# Substitutions in a nanobody against a bacterial ACT domain-containing protein

The starting design is a 118-residue nanobody that lays its three CDR loops and some framework across the strands and adjoining loops of its target, a bacterial ACT domain-containing protein.

Starting design: QWQLVESGGGLVQAGGSLRLSCTASGFTISDSPLGWYRQTAGNEREWVAFINSRGITDYADSVKGRFTISRDNAKNTVYLQMNSLKPEDTAVYYCAAQRPTGNGRIHWGQGTPVTVSS

Target: MAIEKQFSVFVQNKVGSLGELCTLFAKEQINIKAISIIDDLEWGIVKLVVDNPDKARDALHSLGLMYGESQVLTVEVGNRPGALADLASRLASKKINIEQAFATASGDGSLLILSTTDDKKANSLLEAR

The two are predicted to dock like this:
């Protein structure tokens, strides 16, 4: 579990746009740990967590794409009923709000990507396990 | 031709404020995501803020609460209000727009230098 960098990349809502981004990351040997797409008008927002943020930044510059960077938490959770509920309840008990969440498969469990109102405190709370 | 021209940079003391402006010509910003980046010598451009076509904003962690990005589509202009400036904010500031045509690549301005003295 860690505090990591998420990229939010504006990509045109047209065929092939996401593929170009993913192909460059593959060429640069950047592994995408998590991806989420938020559809918006003419421009989709692709949210990415990668294994090499510095390389990803260089790749985004080389493609000339507008992007933002933000802090997120990455949490491995067990693949069992109630795992996410337990995590959410622990954060709520300390009045930490979840502003963004998505999950992806990771091994036998899931990798959860979180943005919260206090990511540093959330990380300390969850890491104590 | 498509151009972005920044203005408003200069020398300011720590704790002071500056307002950067960037005016587009040759295209309309109404449908474009807009952003501000900054760069110090020997380093890569660092993202500062962006604003989408609907006015939703986001900021780099280092500037949250101090900087405000805004857009005025009628004036074809994007702004960066910089308050509580610190010496580490010293950089050349670039505005950026994603073009609505082509492959969606950023069009960059020429940059405007900002120096924050202690």
């Amino acid at each position: 579990m860690a505090i990591e960098k998420q990229f939010s990349v504006f990509v045109q809502n047209k065929v092939g746009s996401l593929g170009e981004l993913c192909t460059l990351f593959a060429k640069e040997q950047i592994n995408i740990k998590a991806i989420s797409i938020i559809d918006d008008l003419e421009w989709g927002i692709v949210k990415l967590v990668v294994d090499n943020p510095d390389k990803a930044r260089d790749a985004l510059h080389s493609l000339g794409l507008m992007y933002g960077e933000s802090q997120v938490l990455t949490v491995e959770v067990g693949n069992r009923p109630g795992a996410l509920a337990d995590l959410a309840s622990r954060l709520a008990s300390k009045k930490i709000n979840i502003e963004q969440a998505f999950a992806t498969a990771s091994g036998d469990g899931s990798l959860l990507i979180l943005s919260t109102t206090d990511d540093k405190k959330a990380n300390s709370l969850l890491e104590a396990r | 031709q498509w151009q972005l021209v920044e203005s408003g940079g200069g020398l300011v003391q720590a704790g002071g404020s500056l307002r950067l402006s960037c005016t587009a010509s040759g295209f309309t910003i109404s449908d474009s995501p807009l952003g501000w980046y900054r760069q110090t010598a020997g380093n890569e451009r660092e993202w500062v803020a962006f604003i989408n076509s609907r006015g939703i904003t986001d900021y780099a962690d280092s500037v949250k609460g101090r900087f405000t990005i805004s857009r005025d589509n009628a004036k074809n202009t994007v702004y960066l209000q910089m308050n509580s400036l610190k010496p580490e904010d010293t950089a050349v500031y670039y505005c950026a727009a994603q073009r609505p045509t082509g492959n969606g690549r950023i069009h960059w301005g020429q940059g405007t230098p900002v120096t924050v003295s202690s």

Numbering is sequential along each chain, not by an antibody scheme, and residues are the binder's unless marked as the target's. P33, F50 and N52 gather around target F10, CDR3 reaches target Q12, W43 and M66, and R54 forms a salt bridge with target D40.

Every structure and outcome here is a computed view of the interface, not a laboratory measurement. Each trial modifies the incumbent, the best design so far.

## Trial 1: A96->M

A96 in CDR3 grazes target M66. With methionine there, does predicted binding go down?

Yes, it drops sharply, and the starting design stays. No reliable pose emerges, possibly because the longer side chain has no room.

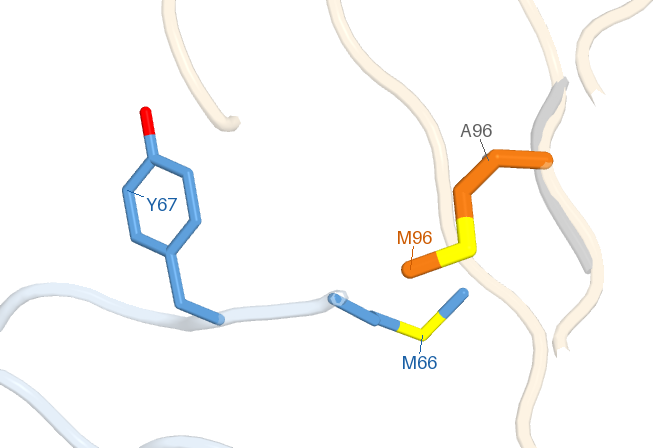
A96->M laid onto the earlier pose near target M66 and Y67, with the old side chain gray, the new orange and target residues blue. The close-ups each come from a single predicted structure, whose polar contacts are dashed; the text goes by what most predictions agree on, which may be fewer bonds.

## Trial 2: P100->N

In CDR3, the backbone of P100 hydrogen-bonds to target Q12. Does asparagine make the binder stickier?

Yes, it is predicted stickier and becomes the incumbent. N100 hydrogen-bonds to target E42, while N52 gains a bond to target D40 and D61 one to the backbone of target Q71. Asparagine can donate hydrogen bonds, unlike proline, which may suit this polar patch.

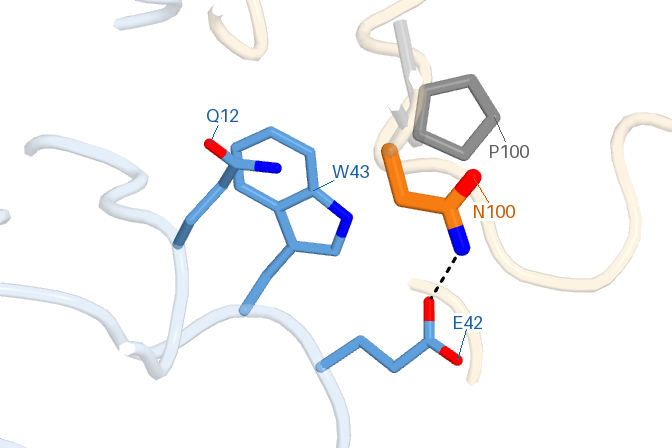
P100->N beside target Q12, E42 and W43.

## Trial 3: P33->A

P33 in CDR1 rests against target F10 and W43. What verdict describes the predicted consequence of alanine?

Decline. A33 reaches the same rings, but N52 loses its bond to target D40. Proline may fill the space better or steady the loop.

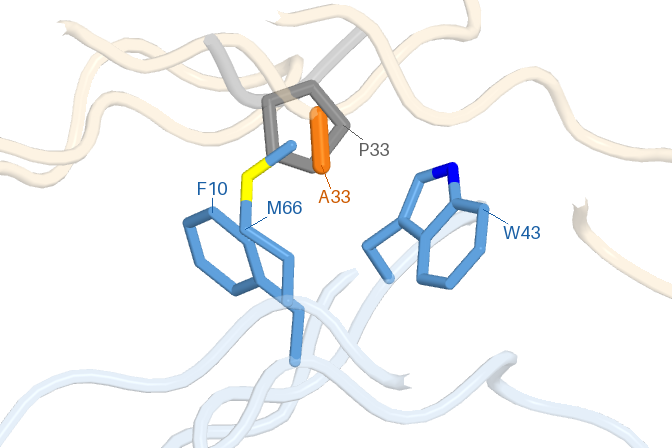
P33->A beside target F10, W43 and M66.

## Trial 4: I106->L

I106 in CDR3 lies along target G64, L65 and M66, sharing a backbone hydrogen bond with the glycine. What is leucine's expected effect on binding?

Essentially none is expected, so I106 stays. L106 packs less against target G64 but keeps the backbone bond and other neighbors, suggesting either isomer serves.

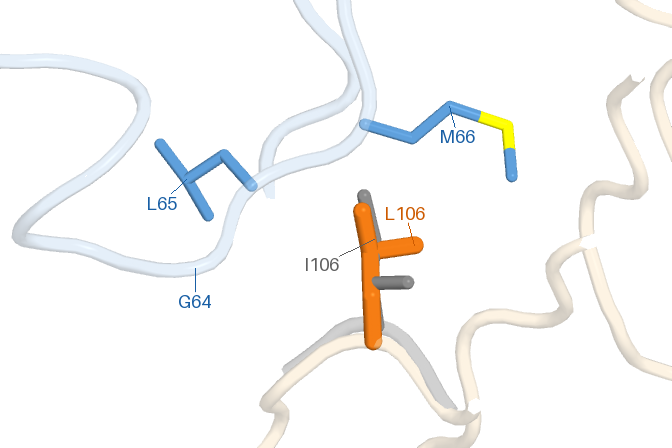
I106->L along target G64, L65 and M66.

## Trial 5: G35->K

G35 in CDR1 only brushes target M66. If the incumbent acquires lysine here, which way does binding move?

Far downward, the prediction says. The variant finds no convincing pose. A long, charged side chain probably fits poorly beside this hydrophobic surface.

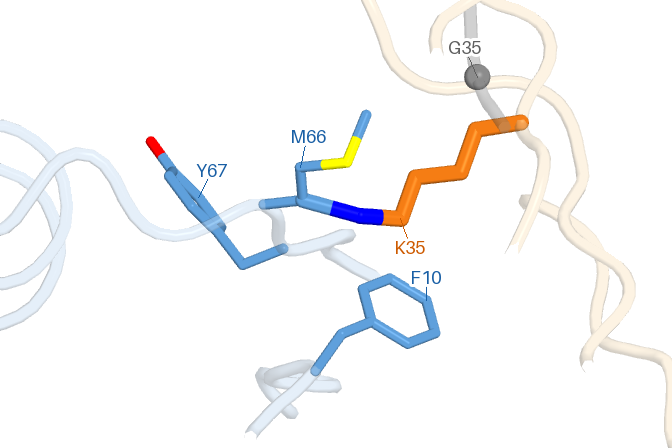
G35->K near target F10, M66 and Y67.

## Trial 6: D31->T, N52->Y, G104->H

D31 in CDR1 sits near the like-charged target E42. N52 in CDR2 contacts target F10 and D40, and G104 in CDR3 skims target Q12, W43 and G64. Is this variant predicted to be the better binder?

Yes, predicted far better, and all three substitutions carry forward. T31 makes a backbone hydrogen bond to target W43, Y52 lies against target F10 and I45, and H104 packs against and hydrogen-bonds to target Q12. Less repulsion and fuller packing could both help, but no substitution is isolated.

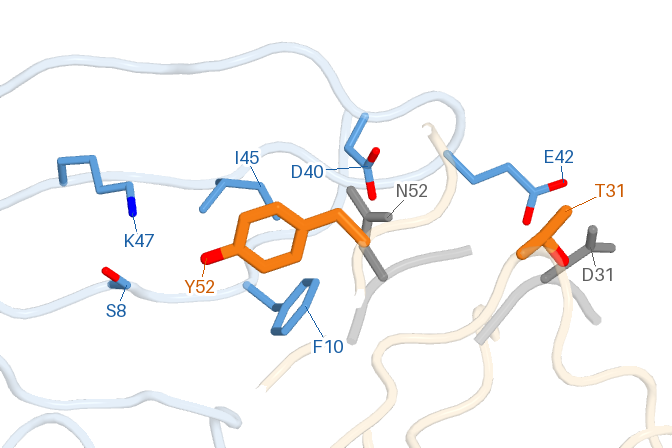
N52->Y and D31->T near target F10, D40, E42 and I45.

## Trial 7: Y52->T, S53->N, R54->L

In CDR2, Y52 covers target F10 and I45, S53 hydrogen-bonds to target D40, and R54 now forms a salt bridge with target D39. With all three replaced, does predicted binding go down?

Yes, it drops. T52 keeps tyrosine's neighbors, but N53 retains only a backbone bond and L54 cannot form the salt bridge. Poorer pairing with the target's acidic patch is a plausible cause.

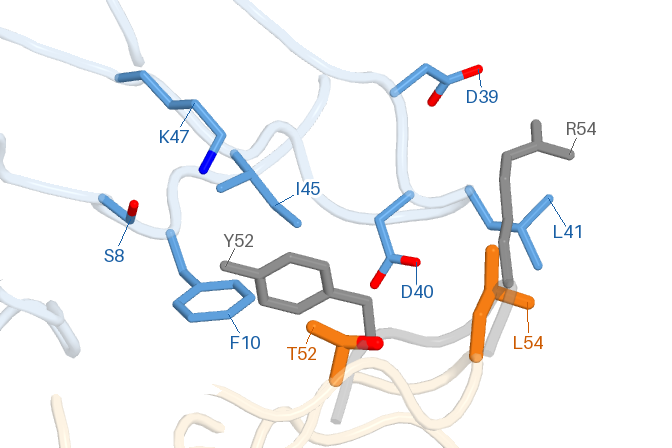
R54->L and Y52->T near target F10, D39, D40 and I45.

## Trial 8: I29->F, P33->L, N100->P

I29 in CDR1 has no lasting target contact, P33 meets target F10, W43 and M66, and N100 hydrogen-bonds to target Q12 and E42. Do these substitutions make the binder stickier?

No, it is modelled as less sticky. F29 stays uninvolved, L33 keeps the same partners, and P100 loses the bond to target E42. Framework Y37 also loses its bond to the backbone of target Y67. This trial cannot apportion the loss.

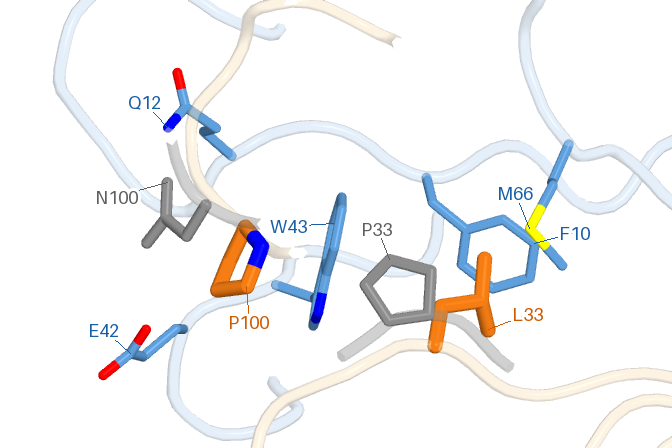
P33->L and N100->P near target F10, Q12, E42 and W43.

## Trial 9: F50->L, D58->I, N100->W

In CDR2, F50 spans target F10, M66, Y67 and G68, while D58 hydrogen-bonds to target S8 and pairs with target K47. N100 bonds to target Q12 and E42. What is the predicted consequence?

Decline, and a large one. L50 no longer reaches target F10 or G68, I58 forfeits the salt bridge, and W100 merely leans on target Q12. Lost packing and lost polar bonds probably add up.

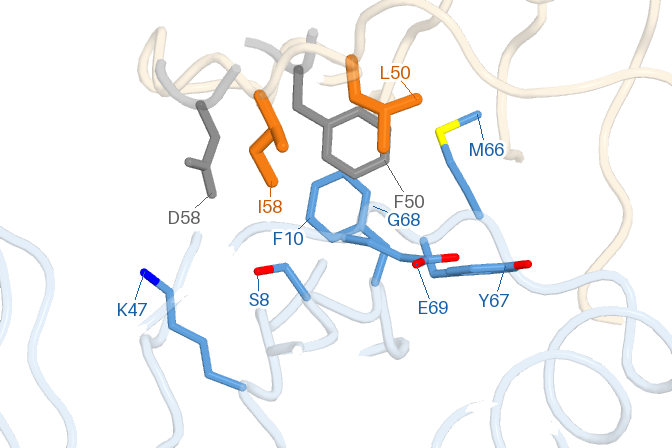
F50->L and D58->I near target S8, F10, K47 and Y67.

## Trial 10: L34->F, F50->M, R54->Y

L34 in CDR1 grazes target F10 and M66, F50 covers both along with target Y67 and G68, and R54 pairs with target D39. What effect is expected?

The substitutions are expected to diminish binding greatly. F34 hardly meets the target, M50 loses target G68, and Y54 loses target D39. The missing ring at 50 and charge at 54 are suspects, though F34 might also disturb the nanobody's core.

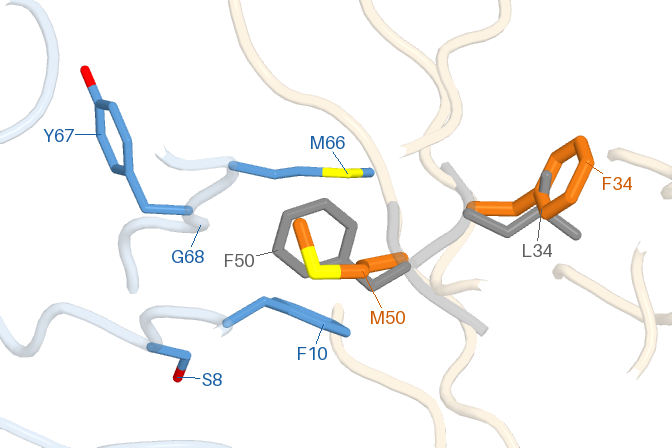
F50->M and L34->F near target F10, M66, Y67 and G68.

## Trial 11: P33->L

P33 nestles among target F10, W43 and M66. With leucine as the only change, which way does binding move?

Downward, by prediction. L33 touches the same residues, so the contacts do not explain it. Since smaller alanine also loses, proline's shape or rigidity may matter. This substitution could account for trial 8's decline.

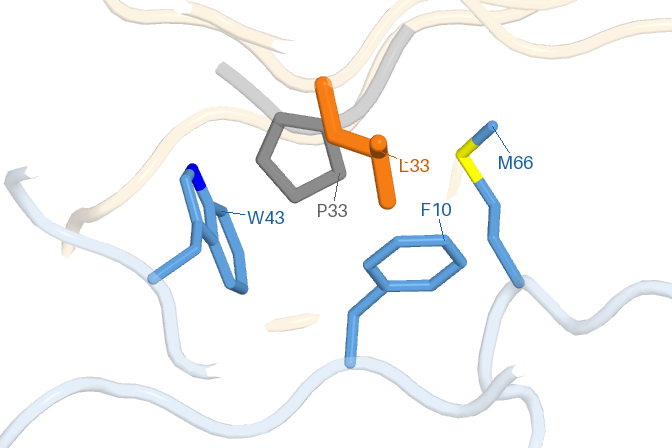
P33->L among target F10, W43 and M66.

## Trial 12: T31->D, Y52->S, N100->G

T31 bonds to target W43, Y52 covers target F10 and I45, and N100 bonds to target Q12 and E42. Is this variant predicted to bind better?

No, predicted comparable, so the incumbent stays. D31 again approaches target E42 and G100 makes little contact, while S52 gains a possibly compensating hydrogen bond to target D40. The three replaced residues appear jointly dispensable, which hints, without proof, that H104 matters in trial 6.

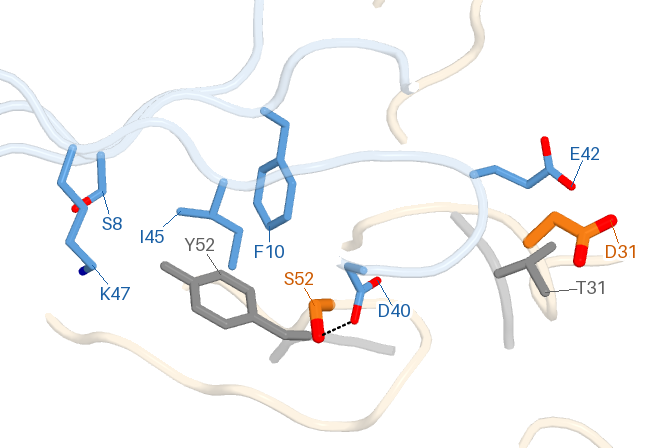
Y52->S and T31->D near target F10, D40, E42 and I45.

## Trial 13: R99->G

R99 in CDR3 scarcely reaches target W43. With glycine there, does predicted binding go down?

No, it holds steady, and R99 is kept. G99 is equally peripheral, so the arginine probably adds little to the interface.

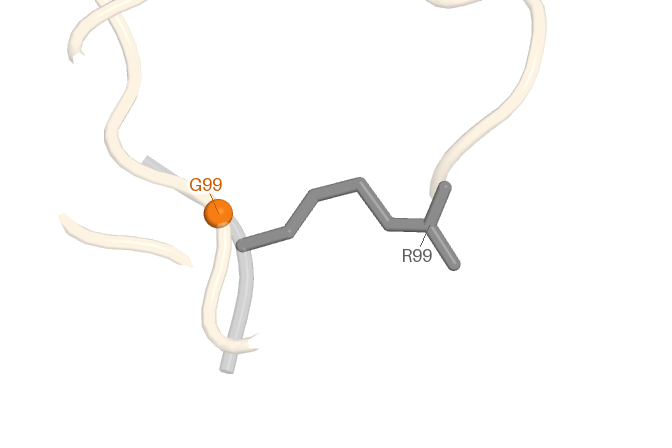
R99->G, with no target residue close enough to draw.

## Trial 14: S53->K, D58->W, A96->F

S53 bonds to target D40, D58 engages target S8 and K47, and A96 brushes target M66. Does this combination make the binder stickier?

No, it is predicted far less sticky, with no dependable pose. All three side chains grow, so crowding is plausible. Bulk at 96 echoes trial 1 but is not isolated here.

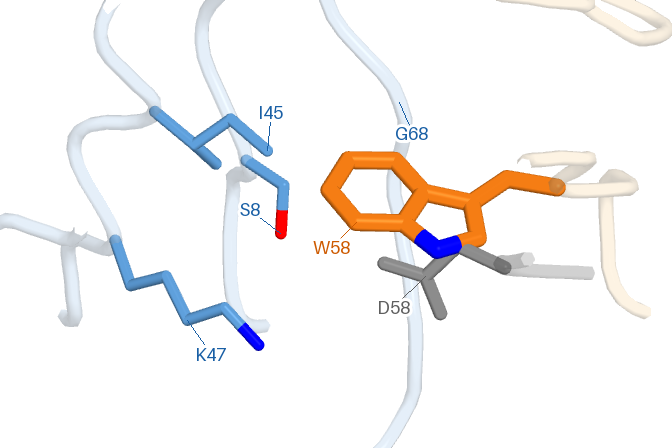
D58->W near target S8, I45, K47 and G68.

## Trial 15: S53->D

S53 hydrogen-bonds to target D40 and rests on target L41. Which word sums up aspartate's predicted consequence?

Decline. D53 keeps the backbone bond but brings its negative charge beside target D40, and R54's salt bridge shifts from target D39 to D40. Trading a hydroxyl donor for a repelling carboxylate likely explains the loss.

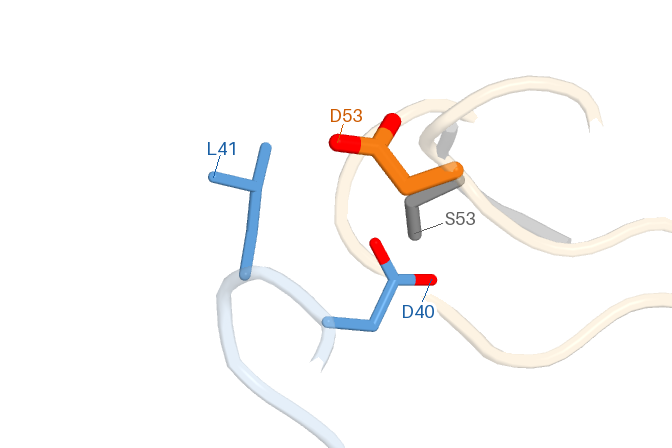
S53->D beside target D40 and L41.

## Trial 16: P33->I, S53->F, D58->I

P33 touches target F10, W43 and M66, S53 bonds to target D40, and D58 holds target S8 and K47. What is the expected effect of these substitutions?

Binding is expected to weaken greatly. I33 keeps its neighbors, but F53 moves to target W43 and I58 to target F10, and R54 lets go of target D39 for D40. The new hydrophobic contacts apparently cannot replace the polar ones.

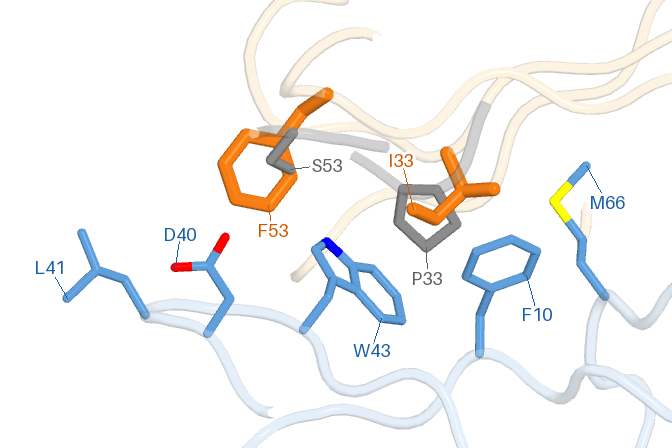
P33->I and S53->F near target F10, D40, L41 and W43.

## The final design and what this target wants

The best design is that of trial 6, carrying D31->T, N52->Y, P100->N and G104->H. It is predicted to bind far better than the start, with moderate confidence in the modelled interface.

Final design: QWQLVESGGGLVQAGGSLRLSCTASGFTISTSPLGWYRQTAGNEREWVAFIYSRGITDYADSVKGRFTISRDNAKNTVYLQMNSLKPEDTAVYYCAAQRNTGNHRIHWGQGTPVTVSS

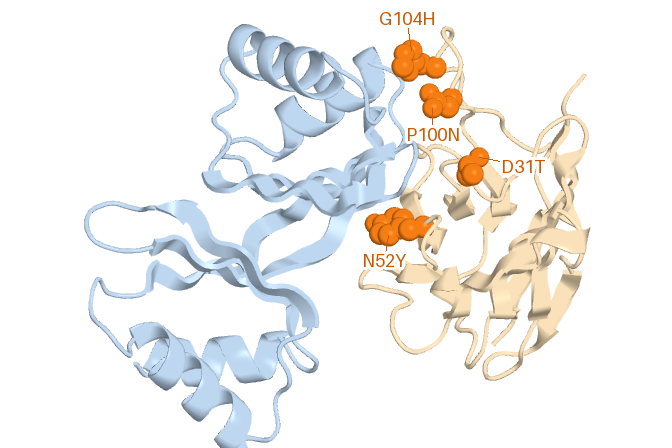
The final complex, with the target pale blue, the binder pale orange and side chains that differ from the start as orange spheres.

The predictions favor a close-fitting hydrophobic center over target F10, W43 and M66, with proline at 33 and probably phenylalanine at 50. Around it they favor matched polar partners: a small hydrogen-bond donor at 53 for target D40, a positive charge at 54 for target D39, a negative charge at 58 for target K47, and histidine at 104 for target Q12. The evidence for 50, 54, 58 and 104 comes only from combined substitutions.

Asparagine is favored over proline at 100, although 31, 52 and 100 can change together without predicted cost, and 99 and 106 tolerate the replacements tried. The predictions argue against bulky side chains at 35 and 96, an acid at 53, and exchanging CDR2's polar contacts for hydrophobic ones.